A nanobody against a DUF2267 domain-containing protein

The surface this nanobody covers is mostly helical, with a loop at one edge, and it mixes charged and polar side chains with small residues such as glycine and alanine. It belongs to our target, a DUF2267 domain-containing protein from Aurantimonadaceae. All the structures and outcomes here are computed, and none is measured.

The target, possibly one domain of the full protein: MSQLTDRVAAAADISPDTANQAIGHILAFMREEGDNQAVGEMISKTPGAQDSIAAAGDPSFNGGGIMALGGKLMGLGLDMGQMRTIAVEMVAEAKAAVGEETVDRAISSVPGLAQFV

The starting nanobody: QVQLVESGGGLVQAGGSLRLSCAASGFTYDPITNRWYRQAPGKEREWVAAINAHGGNTYYADSVKGRFTISRDNAKNTVYLQMNSLKPEDTAVYYCNVDMMIPRFGFIDYWGQGTQVTVSA

Numbering runs sequentially along each chain, without an antibody scheme. Every mutation is in the binder, and each variant is compared with the template, the best design so far.

We begin with Asp99Phe in CDR3, where the aspartate forms a salt bridge with the target's Arg31. Predicted affinity falls sharply, and the model cannot place the binder with confidence. Phenylalanine removes the negative charge and adds bulk, and either could be responsible.

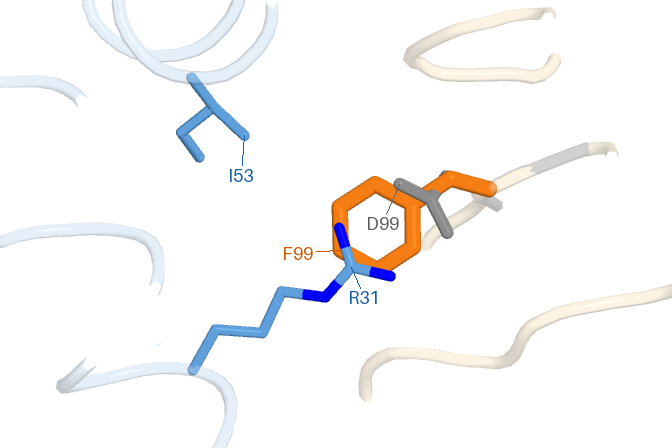
Asp99Phe near target Arg31 and Ile53, with the old side chain gray, the new one orange and target residues blue. Dashes in these pictures mark polar contacts in a single prediction; the discussion ignores those that don't recur across predictions.

Thr33Phe changes a CDR1 residue that rests against the target's Ala54. It ranks far worse, with no reliable pose. The ring is probably too large for the space a threonine occupies.

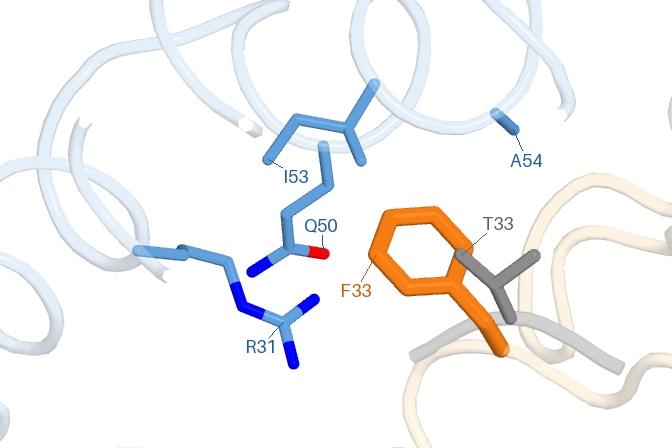
Thr33Phe with target Arg31, Gln50, Ile53 and Ala54.

Next is Ile32Leu + Ile108Thr. Ile32, in CDR1, lies against the target's Gln50, while Ile108, in CDR3, has no lasting contact. Predicted affinity rises, and this becomes the template. Leu32 still meets Gln50, and Thr108 remains free of steady contacts, but the binder's Tyr37 and Tyr59 now pack against target Asp58 and Asp51, respectively. The fit may be snugger, though neither mutation can be credited alone.

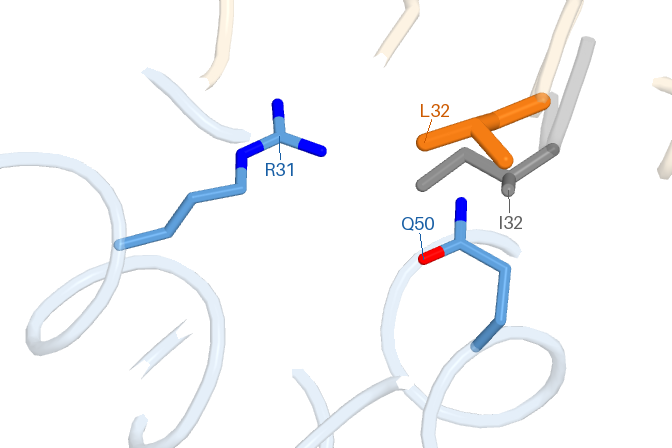
Ile32Leu with target Arg31 and Gln50.

Arg35Asn + Tyr59Lys + Arg104Gln touches all three CDRs. On the target, Arg35 hydrogen-bonds to the Gly57 backbone and contacts Pro59, despite the like charge of Arg31 nearby. Tyr59 hydrogen-bonds to Asp51 and covers Ala54 and Ala55, while Arg104 grazes Gln37. The predicted effect is strongly negative, and no dependable pose emerges. Losing both the arginine's reach and the tyrosine's flat ring is a plausible cause.

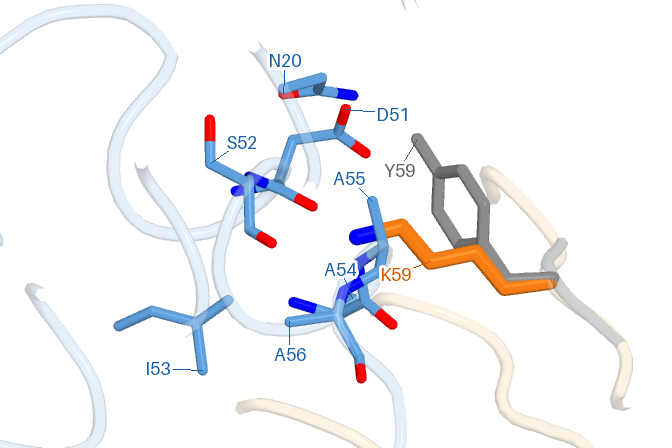
Tyr59Lys with target Asn20 and the stretch from Asp51 to Ala56.

In Asn57Ser + Asp99Phe + Gly106Gln, the original residues supply a hydrogen bond to target Asp51, the salt bridge to Arg31 and a faint contact with Asn36. The variant ranks much worse, and its placement is uncertain. Asp99Phe does this by itself, so we learn little about its companions.

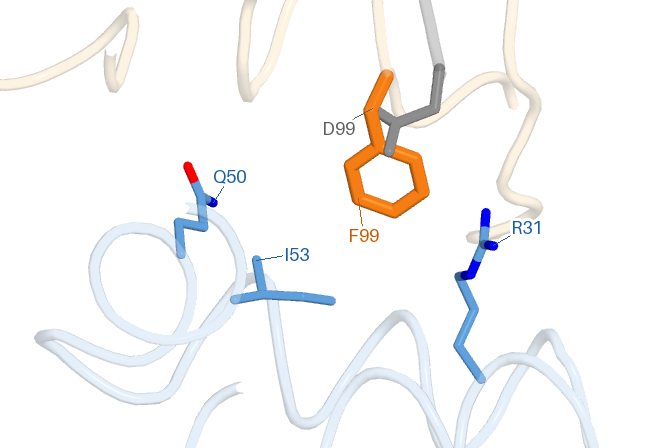
Asp99Phe with target Arg31, Gln50 and Ile53.

Leu32Thr + Asp99Tyr replaces the residues facing target Gln50 and Arg31. Predicted affinity is far lower, without a trustworthy pose. Tyrosine's hydroxyl probably cannot stand in for a carboxylate, although the smaller side chain at 32 may contribute.

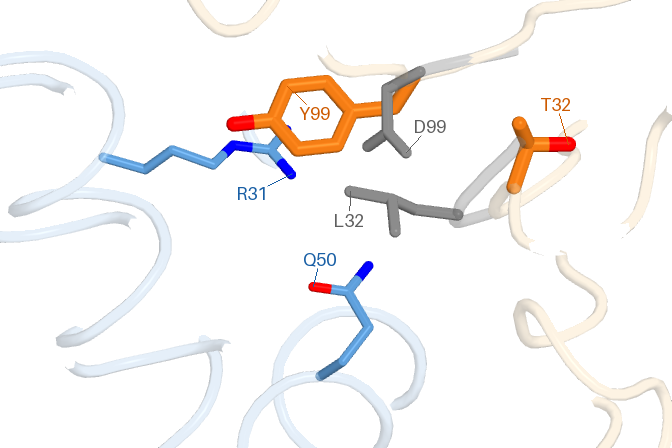
Asp99Tyr and Leu32Thr with target Arg31 and Gln50.

Now take Ala50Thr + Asn57Tyr + Phe105Leu. Ala50, in CDR2, brushes the target's Ala54, Asn57 hydrogen-bonds to its Asp51, and the backbone of Phe105, in CDR3, bonds to its Asn36. Predicted affinity drops steeply. Thr50 packs against Ala54, but Tyr57 finds no steady partner and Leu105 only skims Asn36. The binder's Tyr59 and Tyr37 also lose their hydrogen bonds to Asp51 and Asp58. New contacts from CDR3 apparently cannot make up for the weakened polar network.

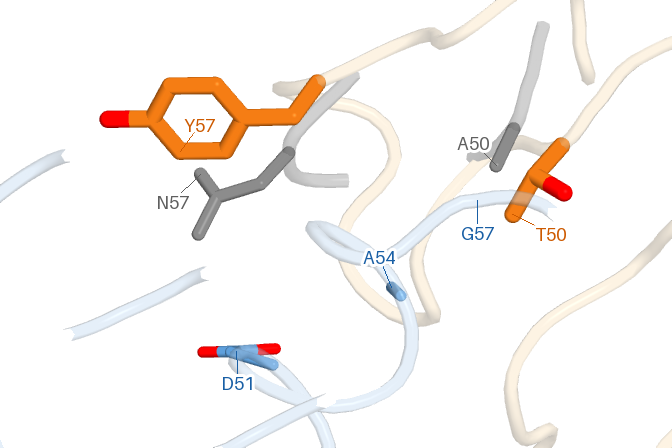
Ala50Thr and Asn57Tyr with target Asp51, Ala54 and Gly57.

Asp99Met + Phe105Arg alters the salt bridge to target Arg31 and the residue whose backbone bonds to Asn36. This ranks far worse, and the model settles on no clear pose. Methionine is flexible but uncharged, which suggests that aromatic bulk is not the whole problem at 99, though Arg105 could also be at fault.

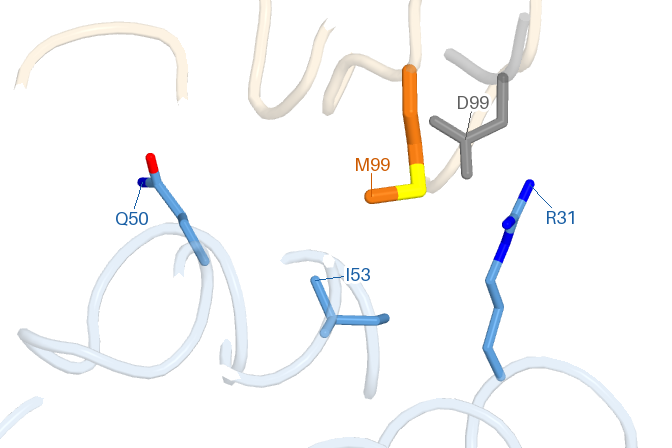
Asp99Met with target Arg31, Gln50 and Ile53.

Phe107Met changes a CDR3 ring that sits against the target's Arg31, Gly40 and Ile43. Predicted affinity is lower. Met107 keeps Arg31 and Gly40 and gains a backbone hydrogen bond to Asn36, but loses Ile43. Elsewhere, the binder's Asn52 and Met101 gain packing, while its Tyr37 lets go of target Asp58. In this setting, the slimmer side chain may fill the space less well.

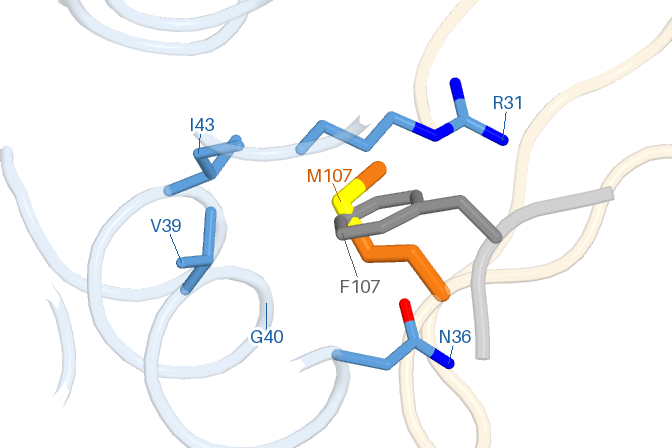
Phe107Met with target Arg31, Asn36, Val39, Gly40 and Ile43.

Gly106Ser adds a side chain where CDR3 just brushes the target's Asn36. The predicted effect is positive, and we carry it forward. The serine itself makes little contact, but the binder's Phe105 now packs against target Gln37 and Gly40, and Met101 against Ser44. Serine is less flexible than glycine, so it may hold the loop in a shape that suits the helix.

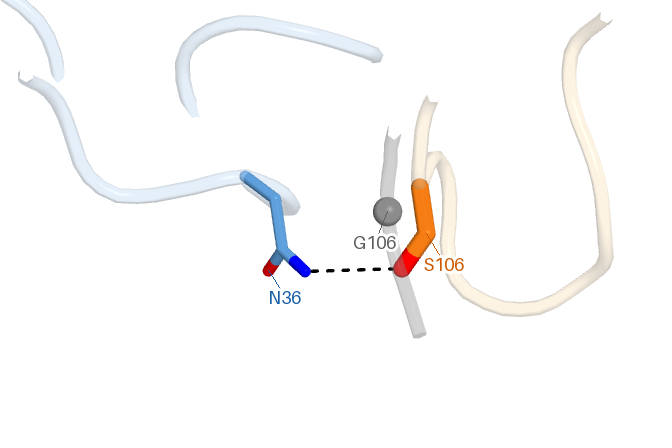
Gly106Ser with target Asn36.

Arg104Ser shortens a CDR3 residue that only grazes the target's Gln37. Predicted affinity is essentially unchanged, and the template stays. Ser104 lightly touches Asn36 and Gln37, so the long, charged side chain seems to add little here.

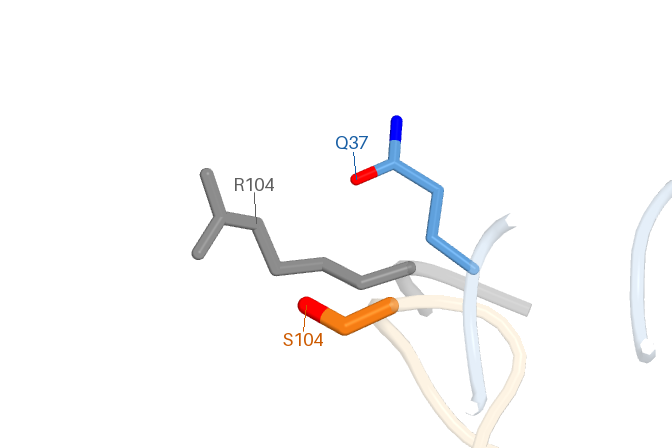
Arg104Ser with target Gln37.

Tyr59Ser + Ser106Pro replaces the ring over target Asp51, Ala54 and Ala55, along with the serine beside Asn36. The variant ranks far worse. The binder adopts a different pose, with Ser59 near target Asn62 and Gly63, and Pro106 against Met80 and Phe116. Removing the ring, forcing a proline into the loop, or both may undo the original fit.

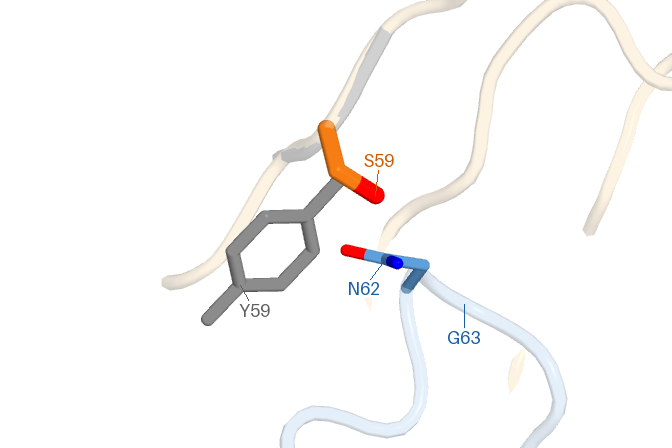
Tyr59Ser with target Asn62 and Gly63.

Asp99Asn + Arg104Pro + Ser106Glu changes the partner of target Arg31 and the light contacts with Gln37 and Asn36. Predicted affinity falls a long way, and the pose is unresolved. Asparagine has nearly the shape of aspartate, which points to charge, but the proline and glutamate could also disturb CDR3.

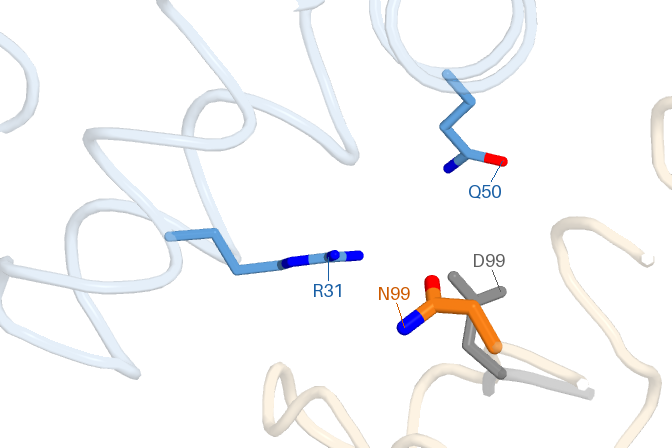
Asp99Asn with target Arg31 and Gln50.

Consider Thr33Val + Phe105Tyr + Phe107Met. On the target, Thr33 hydrogen-bonds to Gln50 and contacts Ala54, Phe105 covers Gln37, Gly40 and Glu41, and Phe107 meets Arg31, Gly40 and Ile43. Predicted affinity is higher, making this the template. Val33 keeps Ala54, while the binder's Leu32 backbone and Asn52 take up hydrogen bonding to Gln50. Tyr105 lies along target Gly40, Glu41, Ser44 and Lys45. Met107 holds the old ring's contacts and adds Asn36 and Val39. The binder's Arg35 is no longer close to the like-charged Arg31, though its Tyr37 loses Asp58. Since Phe107Met alone ranks worse on an earlier template, methionine either depends on its new neighbors or is carried by the other mutations.

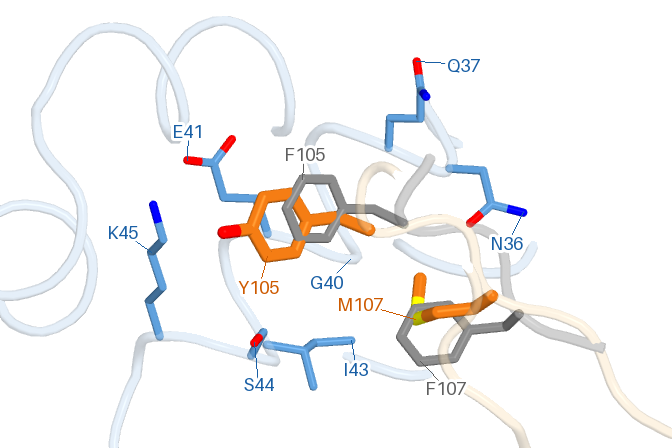
Phe105Tyr and Phe107Met with target Asn36, Gln37, Gly40, Glu41, Ile43, Ser44 and Lys45.

In Arg35Gln + Arg104Thr, the first arginine reaches target Gly57 and Pro59, and the second now bonds through its backbone to Gln37. The predicted effect is heavily negative, with no convincing pose. Glutamine may be too short to reach the target's loop. Position 104 tolerates serine in an earlier template, which makes 35 the likelier cause.

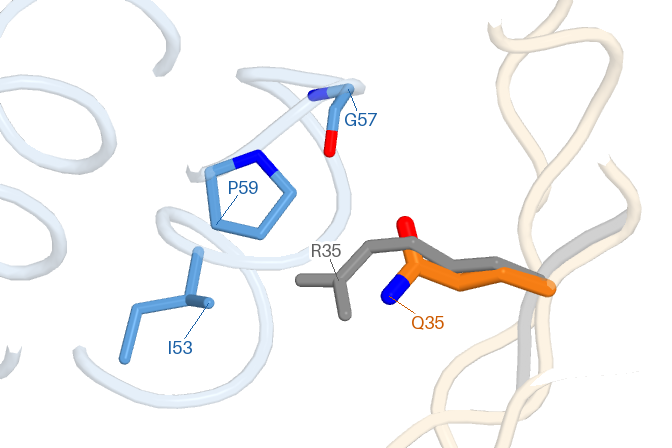
Arg35Gln with target Ile53, Gly57 and Pro59.

Leu32Arg + Arg35Ile + Arg104Lys changes the residues engaging target Gln50, the Gly57 loop and Gln37, respectively. It ranks much worse, and the binder cannot be placed reliably. Isoleucine's side chain cannot donate a hydrogen bond to Gly57, and Arg32 may add repulsion from the target's Arg31, but these effects are not separated.

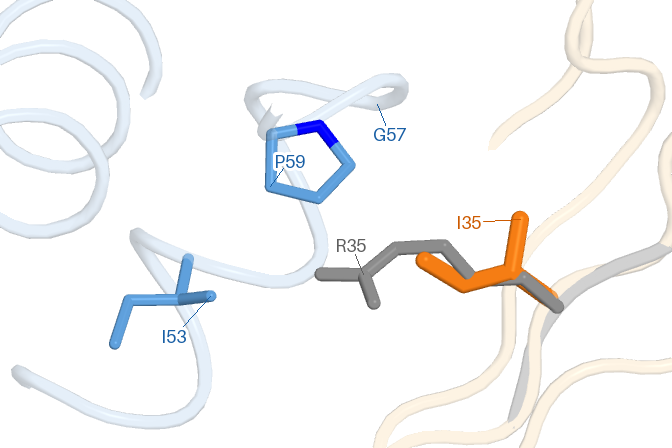
Arg35Ile with target Ile53, Gly57 and Pro59.

The best design overall carries Ile32Leu + Thr33Val + Phe105Tyr + Gly106Ser + Phe107Met + Ile108Thr. It ranks far better than the start, and its interface is predicted with confidence.

Its sequence: QVQLVESGGGLVQAGGSLRLSCAASGFTYDPLVNRWYRQAPGKEREWVAAINAHGGNTYYADSVKGRFTISRDNAKNTVYLQMNSLKPEDTAVYYCNVDMMIPRYSMTDYWGQGTQVTVSA

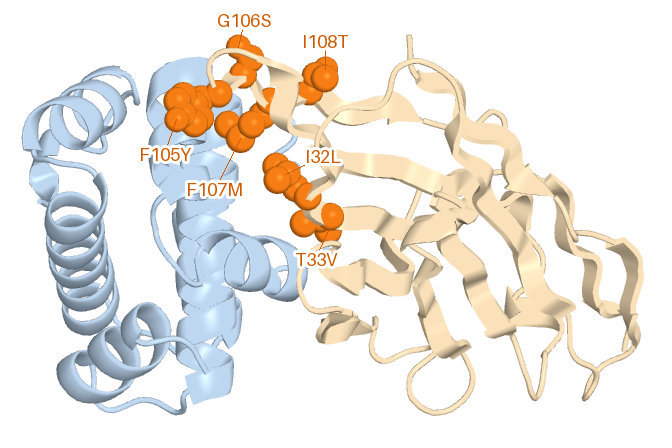
The whole final complex, with the target pale blue, the binder pale orange and side chains that differ from the start as orange spheres.

So what does this target want? The predictions favor a carboxylate at binder position 99 to pair with target Arg31, and a long hydrogen-bond donor, Arg35, to reach the target's Gly57 backbone. They favor keeping the binder's Asn52, Asn57 and Tyr59 around target Asp51, with the tyrosine ring over Ala54 and Ala55. The support for Asp99 is the most direct, since Arg35, Asn57 and Tyr59 change only alongside other positions and Asn52 never changes.

Against target Gln50 and Ala54, the favored binder residues are aliphatic, leucine at 32 and the compact valine at 33. Along the target helix from Asn36 to Lys45, they are an aromatic at 105, serine at 106 and a hydrophobic residue at 107, with methionine favored only in combination. Position 104 looks more forgiving. The predictions argue against neutralizing 99, putting a large ring at 33, shortening 35 or giving up the hydrogen bonds to target Asp51.